Client: A phenylalanine sits at the end of a helix, just before a short loop, in the site I am looking at. The target is a carrier domain-containing protein from Actinomycetes, possibly one domain of it, and the binder is an antibody Fv.

Target sequence: MVEQRVRAVIAAVFGIAPGELPERASPETVAGWSSLRQVRIMLALEQEFGVEIDPNLIPALTSDGAMTAFVADLVAENAA

Starting design: VH: EVTLKESGPALVKPTQTLTLTCTFSGFSLDTDDVQVGWIRQPPGKALEWLANILDEENKLYNPSLKNRLTISKDTSKNQVVLTMTNMDPVDTATYYCARLKILAFDVWGQGTMVTVSS VL: DIQMTQSPSSLSASVGDRVTITCLASEDIDNVLAWYQQKPGKAPKLLIYAASTLQSGVPSRFSGSGSGTDYTLTISSLQPEDFATYYCQQRYKTPLTFGGGTKVEIK

Predicted structure:
Amino acid sequence: MVEQRVRAVIAAVFGIAPGELPERASPETVAGWSSLRQVRIMLALEQEFGVEIDPNLIPALTSDGAMTAFVADLVAENAA
Amino acid sequence: EVTLKESGPALVKPTQTLTLTCTFSGFSLDTDDVQVGWIRQPPGKALEWLANILDEENKLYNPSLKNRLTISKDTSKNQVVLTMTNMDPVDTATYYCARLKILAFDVWGQGTMVTVSS
Amino acid sequence: DIQMTQSPSSLSASVGDRVTITCLASEDIDNVLAWYQQKPGKAPKLLIYAASTLQSGVPSRFSGSGSGTDYTLTISSLQPEDFATYYCQQRYKTPLTFGGGTKVEIK
Repeated sequence: MVEQRVRAVIAAVFGIAPGELPERASPETVAGWSSLRQVRIMLALEQEFGVEIDPNLIPALTSDGAMTAFVADLVAENAA
Repeated sequence: EVTLKESGPALVKPTQTLTLTCTFSGFSLDTDDVQVGWIRQPPGKALEWLANILDEENKLYNPSLKNRLTISKDTSKNQVVLTMTNMDPVDTATYYCARLKILAFDVWGQGTMVTVSS
Repeated sequence: DIQMTQSPSSLSASVGDRVTITCLASEDIDNVLAWYQQKPGKAPKLLIYAASTLQSGVPSRFSGSGSGTDYTLTISSLQPEDFATYYCQQRYKTPLTFGGGTKVEIK
């Protein structure tokens, strides 16, 4: 359940419940999505999934969908 | 070891304001991205969520109690404070604070019993 | 508000029995569900989060399953120390809501 865990991480960083996130969670739909919170989301994803995320990719991963696809690929790579 | 401890009065008269403090050790409120919540339990009854705080700009309140509740953080003291106005005998309960880590309240305080009686 | 209906409200079982407790949400909560154990006079203790993930330090005889609106806590072999009340809680939407609890008594 990568998508639901990614959405839960985003919600936690913003102090809201996961079901209160917009269908697409991004800087355009979620108030207060600063670069600091973007970094906090990425660090929390690393902890939640036990992965390392290339810091150079952080600026490009700006939606729950993008984060979900990326994390799913990392988790699959670690399992192989 | 992470611990939380509730403090406040054991007895409050109807209409008075209750102030409860949750004091933390083993983690820092200003450097960790975690929420702290308050939950109460009337004697012999189910748990009821009251409020959560991430920071001063991000707070959640139970809508049925929103006009009576205020939650705040004092990061210098590693404390969270809950204020509940206009107390009534039906508010008699054990009050818990707890840490919310991502999806669950993973660490709870021991609870403090508050009785509301004239 | 999402209502959480727990069943049964109480049960009695012998040491070694398999115990199943159910929690029904009034709408889909996308596995954002936790199970807590509470012993008399004590604070709740987290057992399971995200519907099926076991909290660190919790014995493996506890397991969680389910999806959508229907969730289950199972104790595969009941022990004397498992006498407690068990609560489910959703955190999918505010207000965060708990089930009414299931009291497990050891015969």

Consultant: That is target F14, numbering sequentially along each chain, as we also do for the antibody. All structures and binding changes here are computed, with no measurement to confirm them. Each round is compared with the parent, the best design so far.

Client: What about heavy-chain D33->W + Q35->N + L54->W? D33 forms a salt bridge with target R40, Q35 rests on target G15, and L54 covers target F14 and G15.

Consultant: This is predicted to diminish binding, so the parent stays. The variant has no reliable pose. Losing the charge pair or crowding in two tryptophans could be responsible.

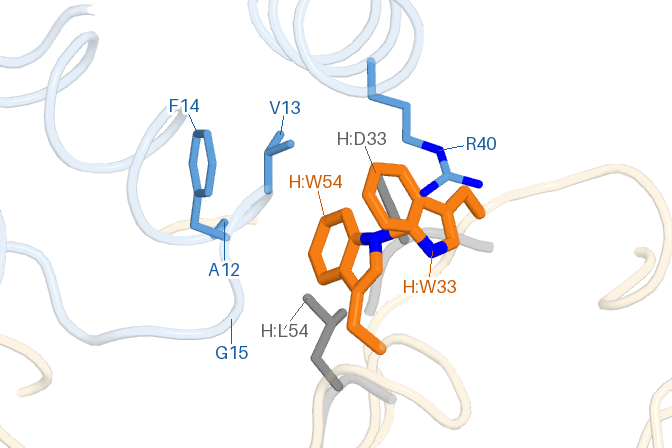
Heavy-chain L54->W + D33->W near target F14, G15 and R40, with old side chains gray, new ones orange and target residues blue. Here and below, any dashes link polar atoms that lie close in one sampled model; the text goes by what most predictions agree on, which may be fewer bonds.

Client: And heavy-chain L103->D? This CDR-H3 leucine lies against target A8.

Consultant: A large boost in binding is predicted, and this becomes the parent. D103 forms a salt bridge with target R5, while heavy-chain L60 loosens from target I16. Pairing with the arginine is probably worth more than a small hydrophobic contact.

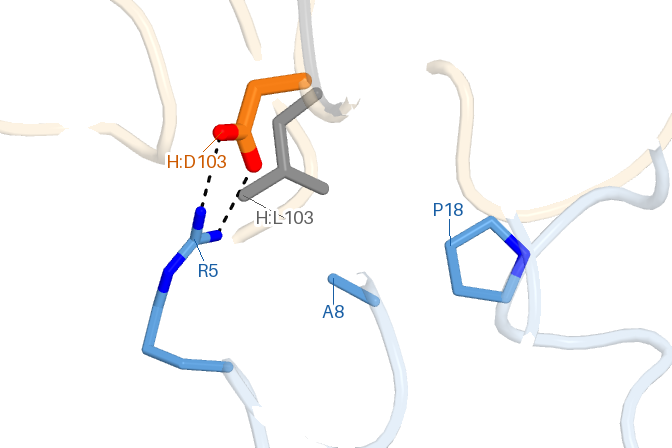
Heavy-chain L103->D near target R5, A8 and P18.

Client: Next is heavy-chain D30->Q + Q35->T + L60->N. The old residues only graze the target: D30 at R40, Q35 at G15, and L60 at G15 and I16.

Consultant: The trio is predicted to boost binding and is carried forward. Only N60 still brushes the target, at G15. Elsewhere, heavy-chain D33 settles against target R40, and light-chain A50 and R91 against target R5 and A17, while light-chain T94 packs less on target E20. The benefit may be indirect, and no single edit can claim it.

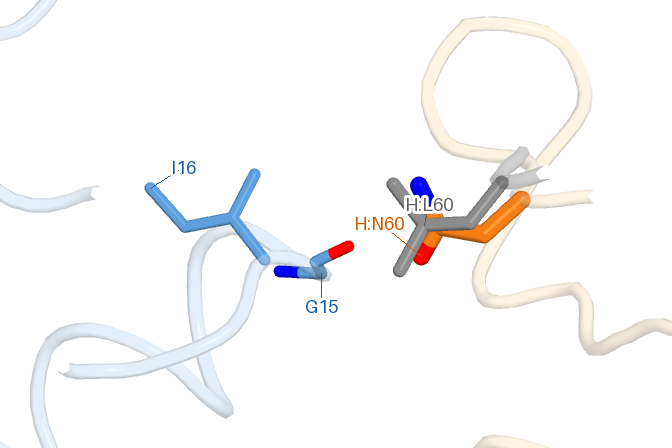
Heavy-chain L60->N near target G15 and I16.

Client: How about heavy-chain I102->F + light-chain Y49->W? I102 nestles against target A8, V9 and A12, and framework Y49 skims target R5 and E48.

Consultant: Predicted binding diminishes sharply. Neither new ring keeps a steady contact, and heavy-chain D103 loses its salt bridge to target R5. The added bulk may not fit against this helix.

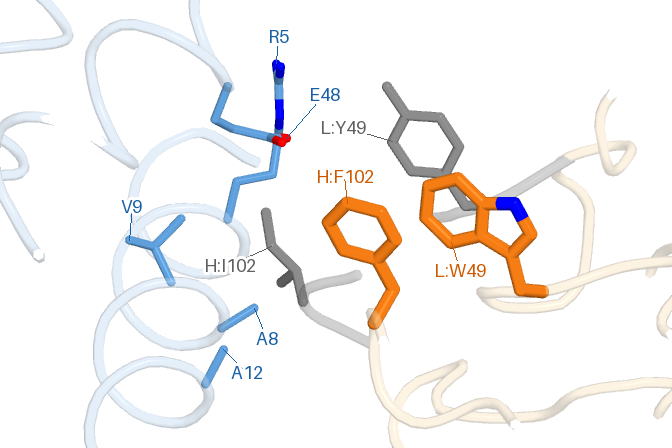
Heavy-chain I102->F + light-chain Y49->W near target R5, A8, V9, A12 and E48.

Client: Then light-chain Y49->L + R91->K + Y92->V? Y49 skims target R5 and E48, and R91 leans on target A17. Y92 covers target P18 and G19, with a backbone hydrogen bond to G19.

Consultant: These are predicted to diminish binding greatly. No trustworthy pose emerges, so contacts cannot explain the loss.

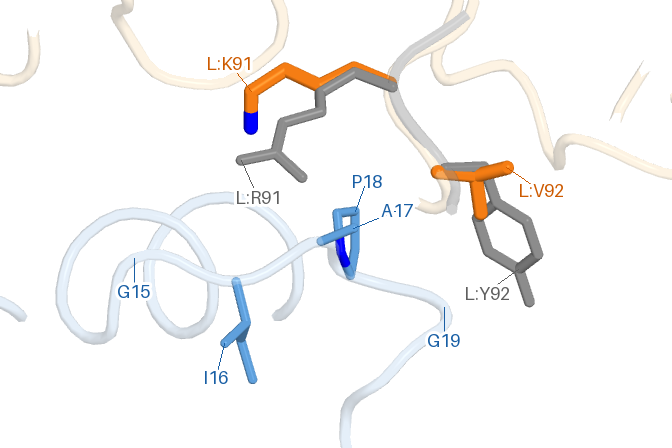
Light-chain Y92->V + R91->K, laid onto the parent's pose, near target A17, P18 and G19.

Client: What of heavy-chain N58->Y + I102->E + light-chain T94->R? N58 lightly touches target F14, G15 and R37, I102 sits on target A8, V9 and A12, and T94 hydrogen-bonds to target E20.

Consultant: Binding is expected to diminish steeply, again without a dependable pose. Placing glutamate on a nonpolar patch is one plausible cost, but the edits cannot be separated.

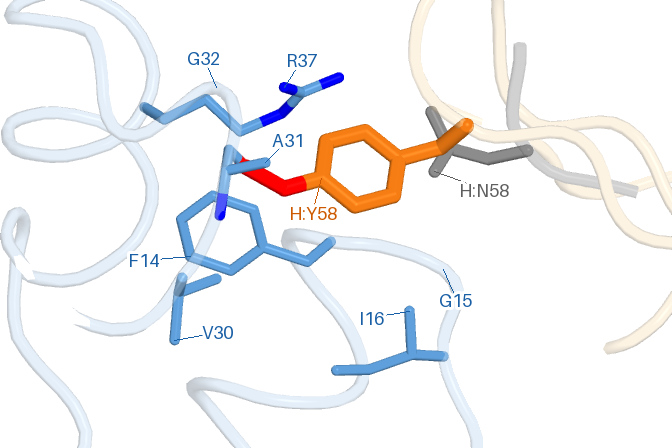
Heavy-chain N58->Y near target F14, G15, I16 and R37.

Client: And light-chain D30->Y + Y92->F? D30 contacts target Q4, while Y92 lies over target P18 and G19.

Consultant: Predicted binding is about the same, so the parent stands. Both new residues keep those contacts, though light-chain K93 slips off target G19. F92 also retains the backbone hydrogen bond, suggesting that the tyrosine hydroxyl contributes little.

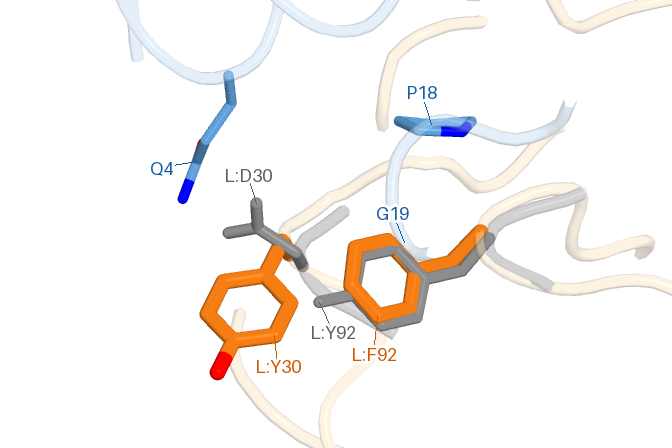
Light-chain Y92->F + D30->Y near target Q4, P18 and G19.

Client: What happens with heavy-chain L54->F + light-chain R91->S? L54 meets target F14 and G15, and R91 meets target A17.

Consultant: The pair is predicted to leave binding roughly unchanged and is not kept. F54 holds only target G15, and S91 just grazes target A17 and P18. These thinner contacts do not explain why nothing is lost overall.

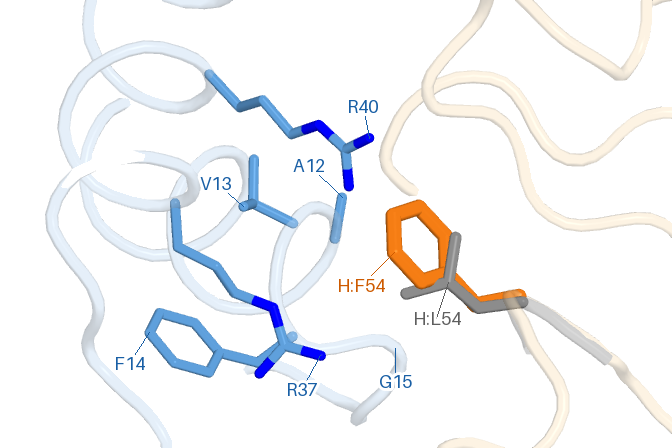
Heavy-chain L54->F near target V13, F14 and G15.

Client: Next comes heavy-chain D32->R + L54->K + light-chain T94->S. D32 has no stable contact, L54 covers target F14 and G15, and T94 holds target E20 through backbone and side-chain hydrogen bonds.

Consultant: The prediction is greatly diminished binding. R32 brushes target R40, K54 shifts to target V13, and S94 keeps only the backbone bond. New contacts from heavy-chain N58 to target G15 and light-chain R91 to target I16 do not compensate. Positive charge near the target's arginines may hurt, as may the lost hydrogen bond.

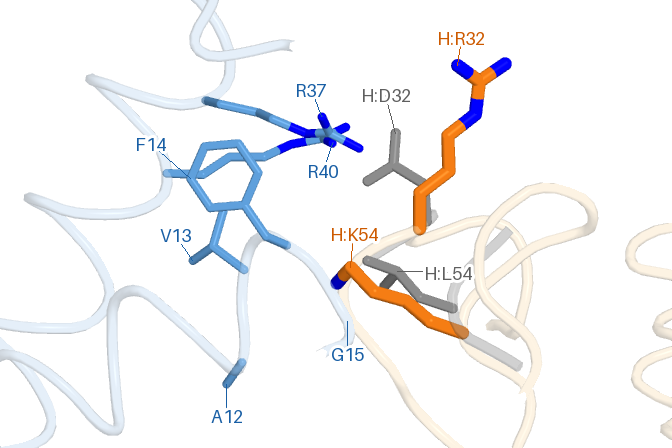
Heavy-chain L54->K + D32->R near target V13, F14, R37 and R40.

Client: How does heavy-chain N58->E + light-chain D30->G fare? N58 skims target F14, G15 and R37, and D30 rests on target Q4.

Consultant: Modelled binding holds level, and the parent remains. E58 settles on target F14, while G30 scarcely reaches target Q4, which gains a hydrogen bond from light-chain N31. Small gains and losses may cancel.

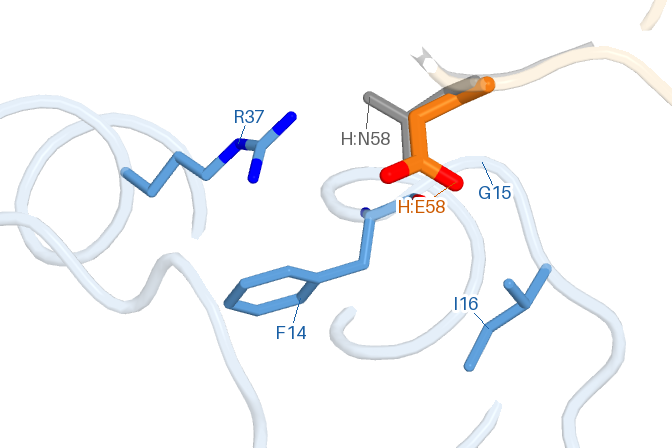
Heavy-chain N58->E near target F14, G15 and R37.

Client: And heavy-chain N60->L + light-chain R91->W? N60 grazes target G15, and R91 lies against target A17.

Consultant: This round is predicted to boost binding and supplies the new parent. The restored L60 only brushes target G15 and I16, while W91 rests on target A17. A broad ring plausibly suits that alanine better than a charged, flexible chain does, although neither edit is tested alone.

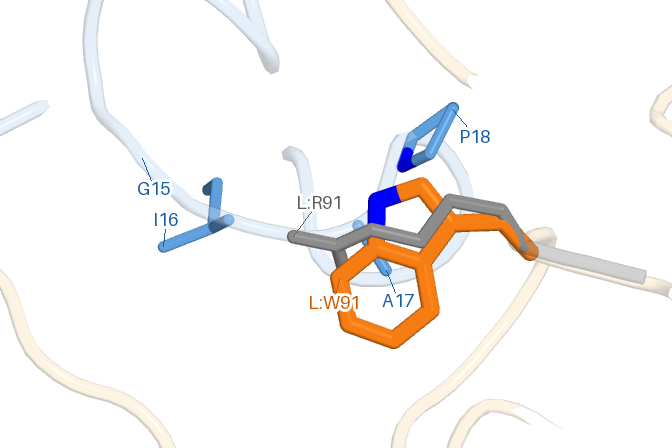
Light-chain R91->W near target I16, A17 and P18.

Client: What about heavy-chain I102->V + light-chain W91->Y? I102 now touches target A8, V9, A12 and E48, and W91 touches target A17.

Consultant: Little change in binding is predicted, so the parent is retained. V102 keeps target A8 and V9, and Y91 keeps target A17. A smaller branched side chain and another aromatic seem acceptable together.

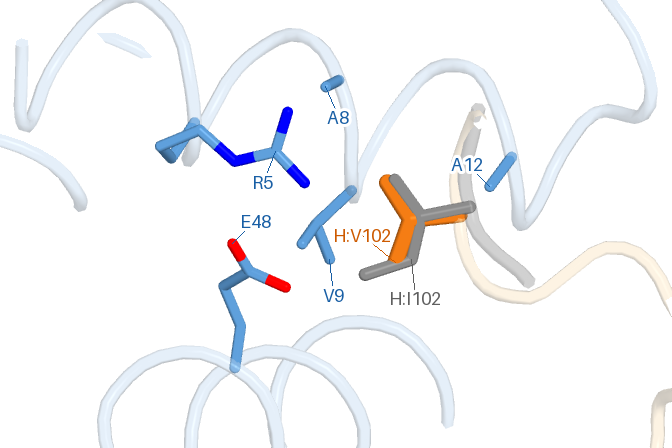
Heavy-chain I102->V near target A8, V9, A12 and E48.

Client: And heavy-chain L54->F by itself? In this parent, L54 sits against target G15.

Consultant: It is predicted to diminish binding. F54 still meets target G15, but light-chain K93 loses target G19, and the contacts offer no clear cause. The same edit was neutral alongside light-chain R91->S in an earlier parent, so its effect may depend on context.

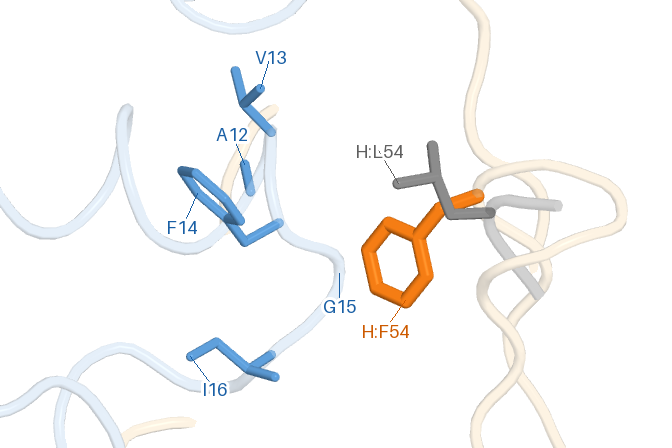
Heavy-chain L54->F near target F14, G15 and I16.

Client: Then heavy-chain I102->N + light-chain N31->M + T94->H? I102 contacts target A8, V9, A12 and E48, N31 has no steady partner, and T94 hydrogen-bonds to target E20.

Consultant: Computed binding diminishes markedly. N102 loses steady contact, M31 grazes target Q4, and H94 retains only the backbone bond. The salt bridge from heavy-chain D103 to target R5 also goes, as in the round with heavy-chain F102, so the isoleucine may help position its neighbor.

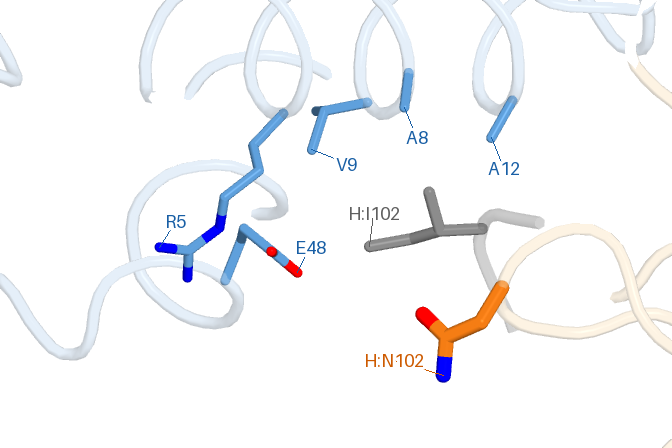
Heavy-chain I102->N near target R5, A8, V9 and A12.

Client: What follows from heavy-chain I102->G + light-chain V32->I? I102 occupies that same helical patch, and V32 touches target P18.

Consultant: Together they are predicted to diminish binding severely. I32 still meets target P18, but G102 barely reaches target A12. Removing the hydrophobic side chain is the likelier cause, and glycine may also loosen the loop.

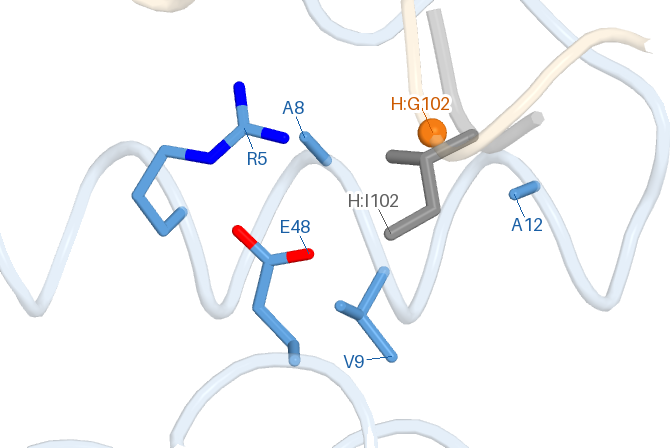
Heavy-chain I102->G near target A8, V9 and A12.

Client: How about light-chain Y49->D + W91->I + Y92->S? Y49 skims target R5 and E48, W91 covers target A17, and Y92 both packs against and hydrogen-bonds to target G19.

Consultant: Binding is expected to diminish greatly. D49 has no stable contact, I91 only grazes target A17 and P18, and S92 keeps just the backbone bond. Heavy-chain L60 gains contact with target I16, but losing three aromatic surfaces probably outweighs that.

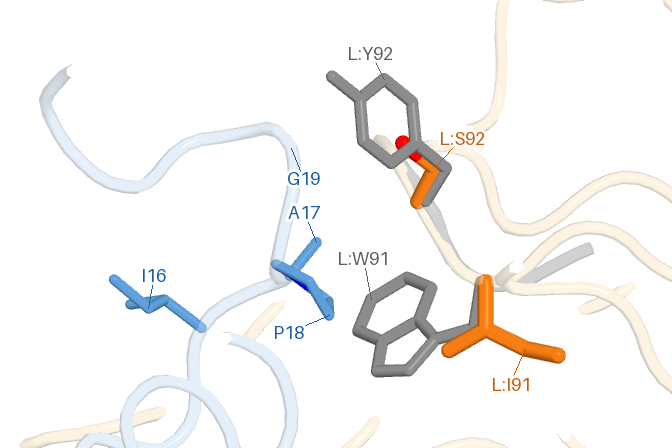
Light-chain Y92->S + W91->I near target A17, P18 and G19.

Client: And heavy-chain L54->Q + A104->G + light-chain K93->Y? L54 rests on target G15, A104 has no steady contact, and K93 lies against target G19.

Consultant: This combination is predicted to diminish binding strongly. Q54 hydrogen-bonds to the backbone of target A12 and V13, G104 stays unengaged, Y93 keeps target G19, and light-chain Y92 gains target P18. Those contacts do not account for the drop, though burying a polar amide or making CDR-H3 more flexible might.

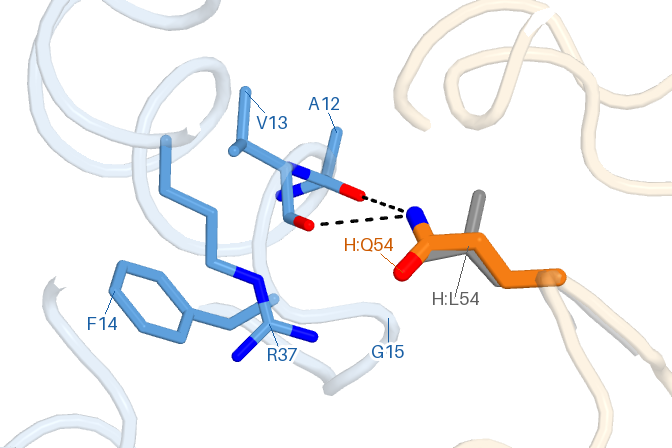
Heavy-chain L54->Q near target A12, V13 and G15.

Client: Which design comes out best overall?

Consultant: The one carrying heavy-chain D30->Q + Q35->T + L103->D + light-chain R91->W, with heavy-chain position 60 back at leucine. It is predicted to bind far better than the start, and its interface is modelled with confidence.

Final design: VH: EVTLKESGPALVKPTQTLTLTCTFSGFSLQTDDVTVGWIRQPPGKALEWLANILDEENKLYNPSLKNRLTISKDTSKNQVVLTMTNMDPVDTATYYCARLKIDAFDVWGQGTMVTVSS VL: DIQMTQSPSSLSASVGDRVTITCLASEDIDNVLAWYQQKPGKAPKLLIYAASTLQSGVPSRFSGSGSGTDYTLTISSLQPEDFATYYCQQWYKTPLTFGGGTKVEIK

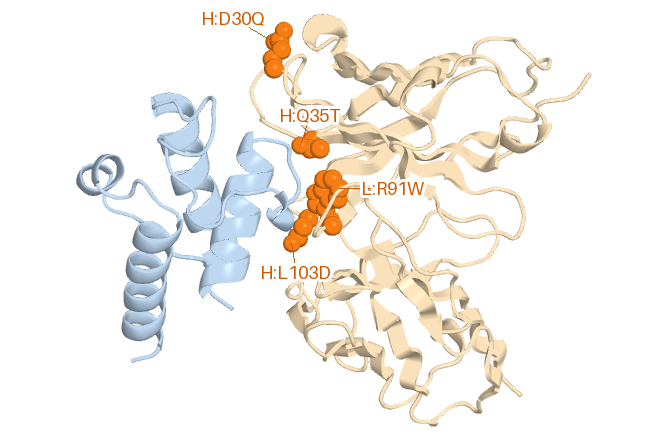
The whole final complex, with the target pale blue, the binder pale orange and side chains that differ from the start as orange spheres.

Client: So what does this target want from a binder?

Consultant: The predictions favor aspartate at heavy-chain 103, paired with target R5, the one gain traced to a single edit. Beside it, they favor a branched hydrophobic residue, isoleucine or valine, at heavy-chain 102 against target A8 and V9. Aromatics suit light-chain 91 and 92, over target A17 to G19. The best design also keeps light-chain T94 hydrogen-bonded to target E20, heavy-chain D33 paired with target R40, and heavy-chain L54 on target G15. Light-chain 30 appears tolerant.

They disfavor variants with an aromatic, polar, charged or absent side chain at heavy-chain 102, those that strip the light-chain aromatics or replace light-chain T94, and those that add positive charge near target R40. No replacement of heavy-chain L54 comes with a predicted gain. Most of these cautions rest on combined edits, so the blame on any one position remains an inference.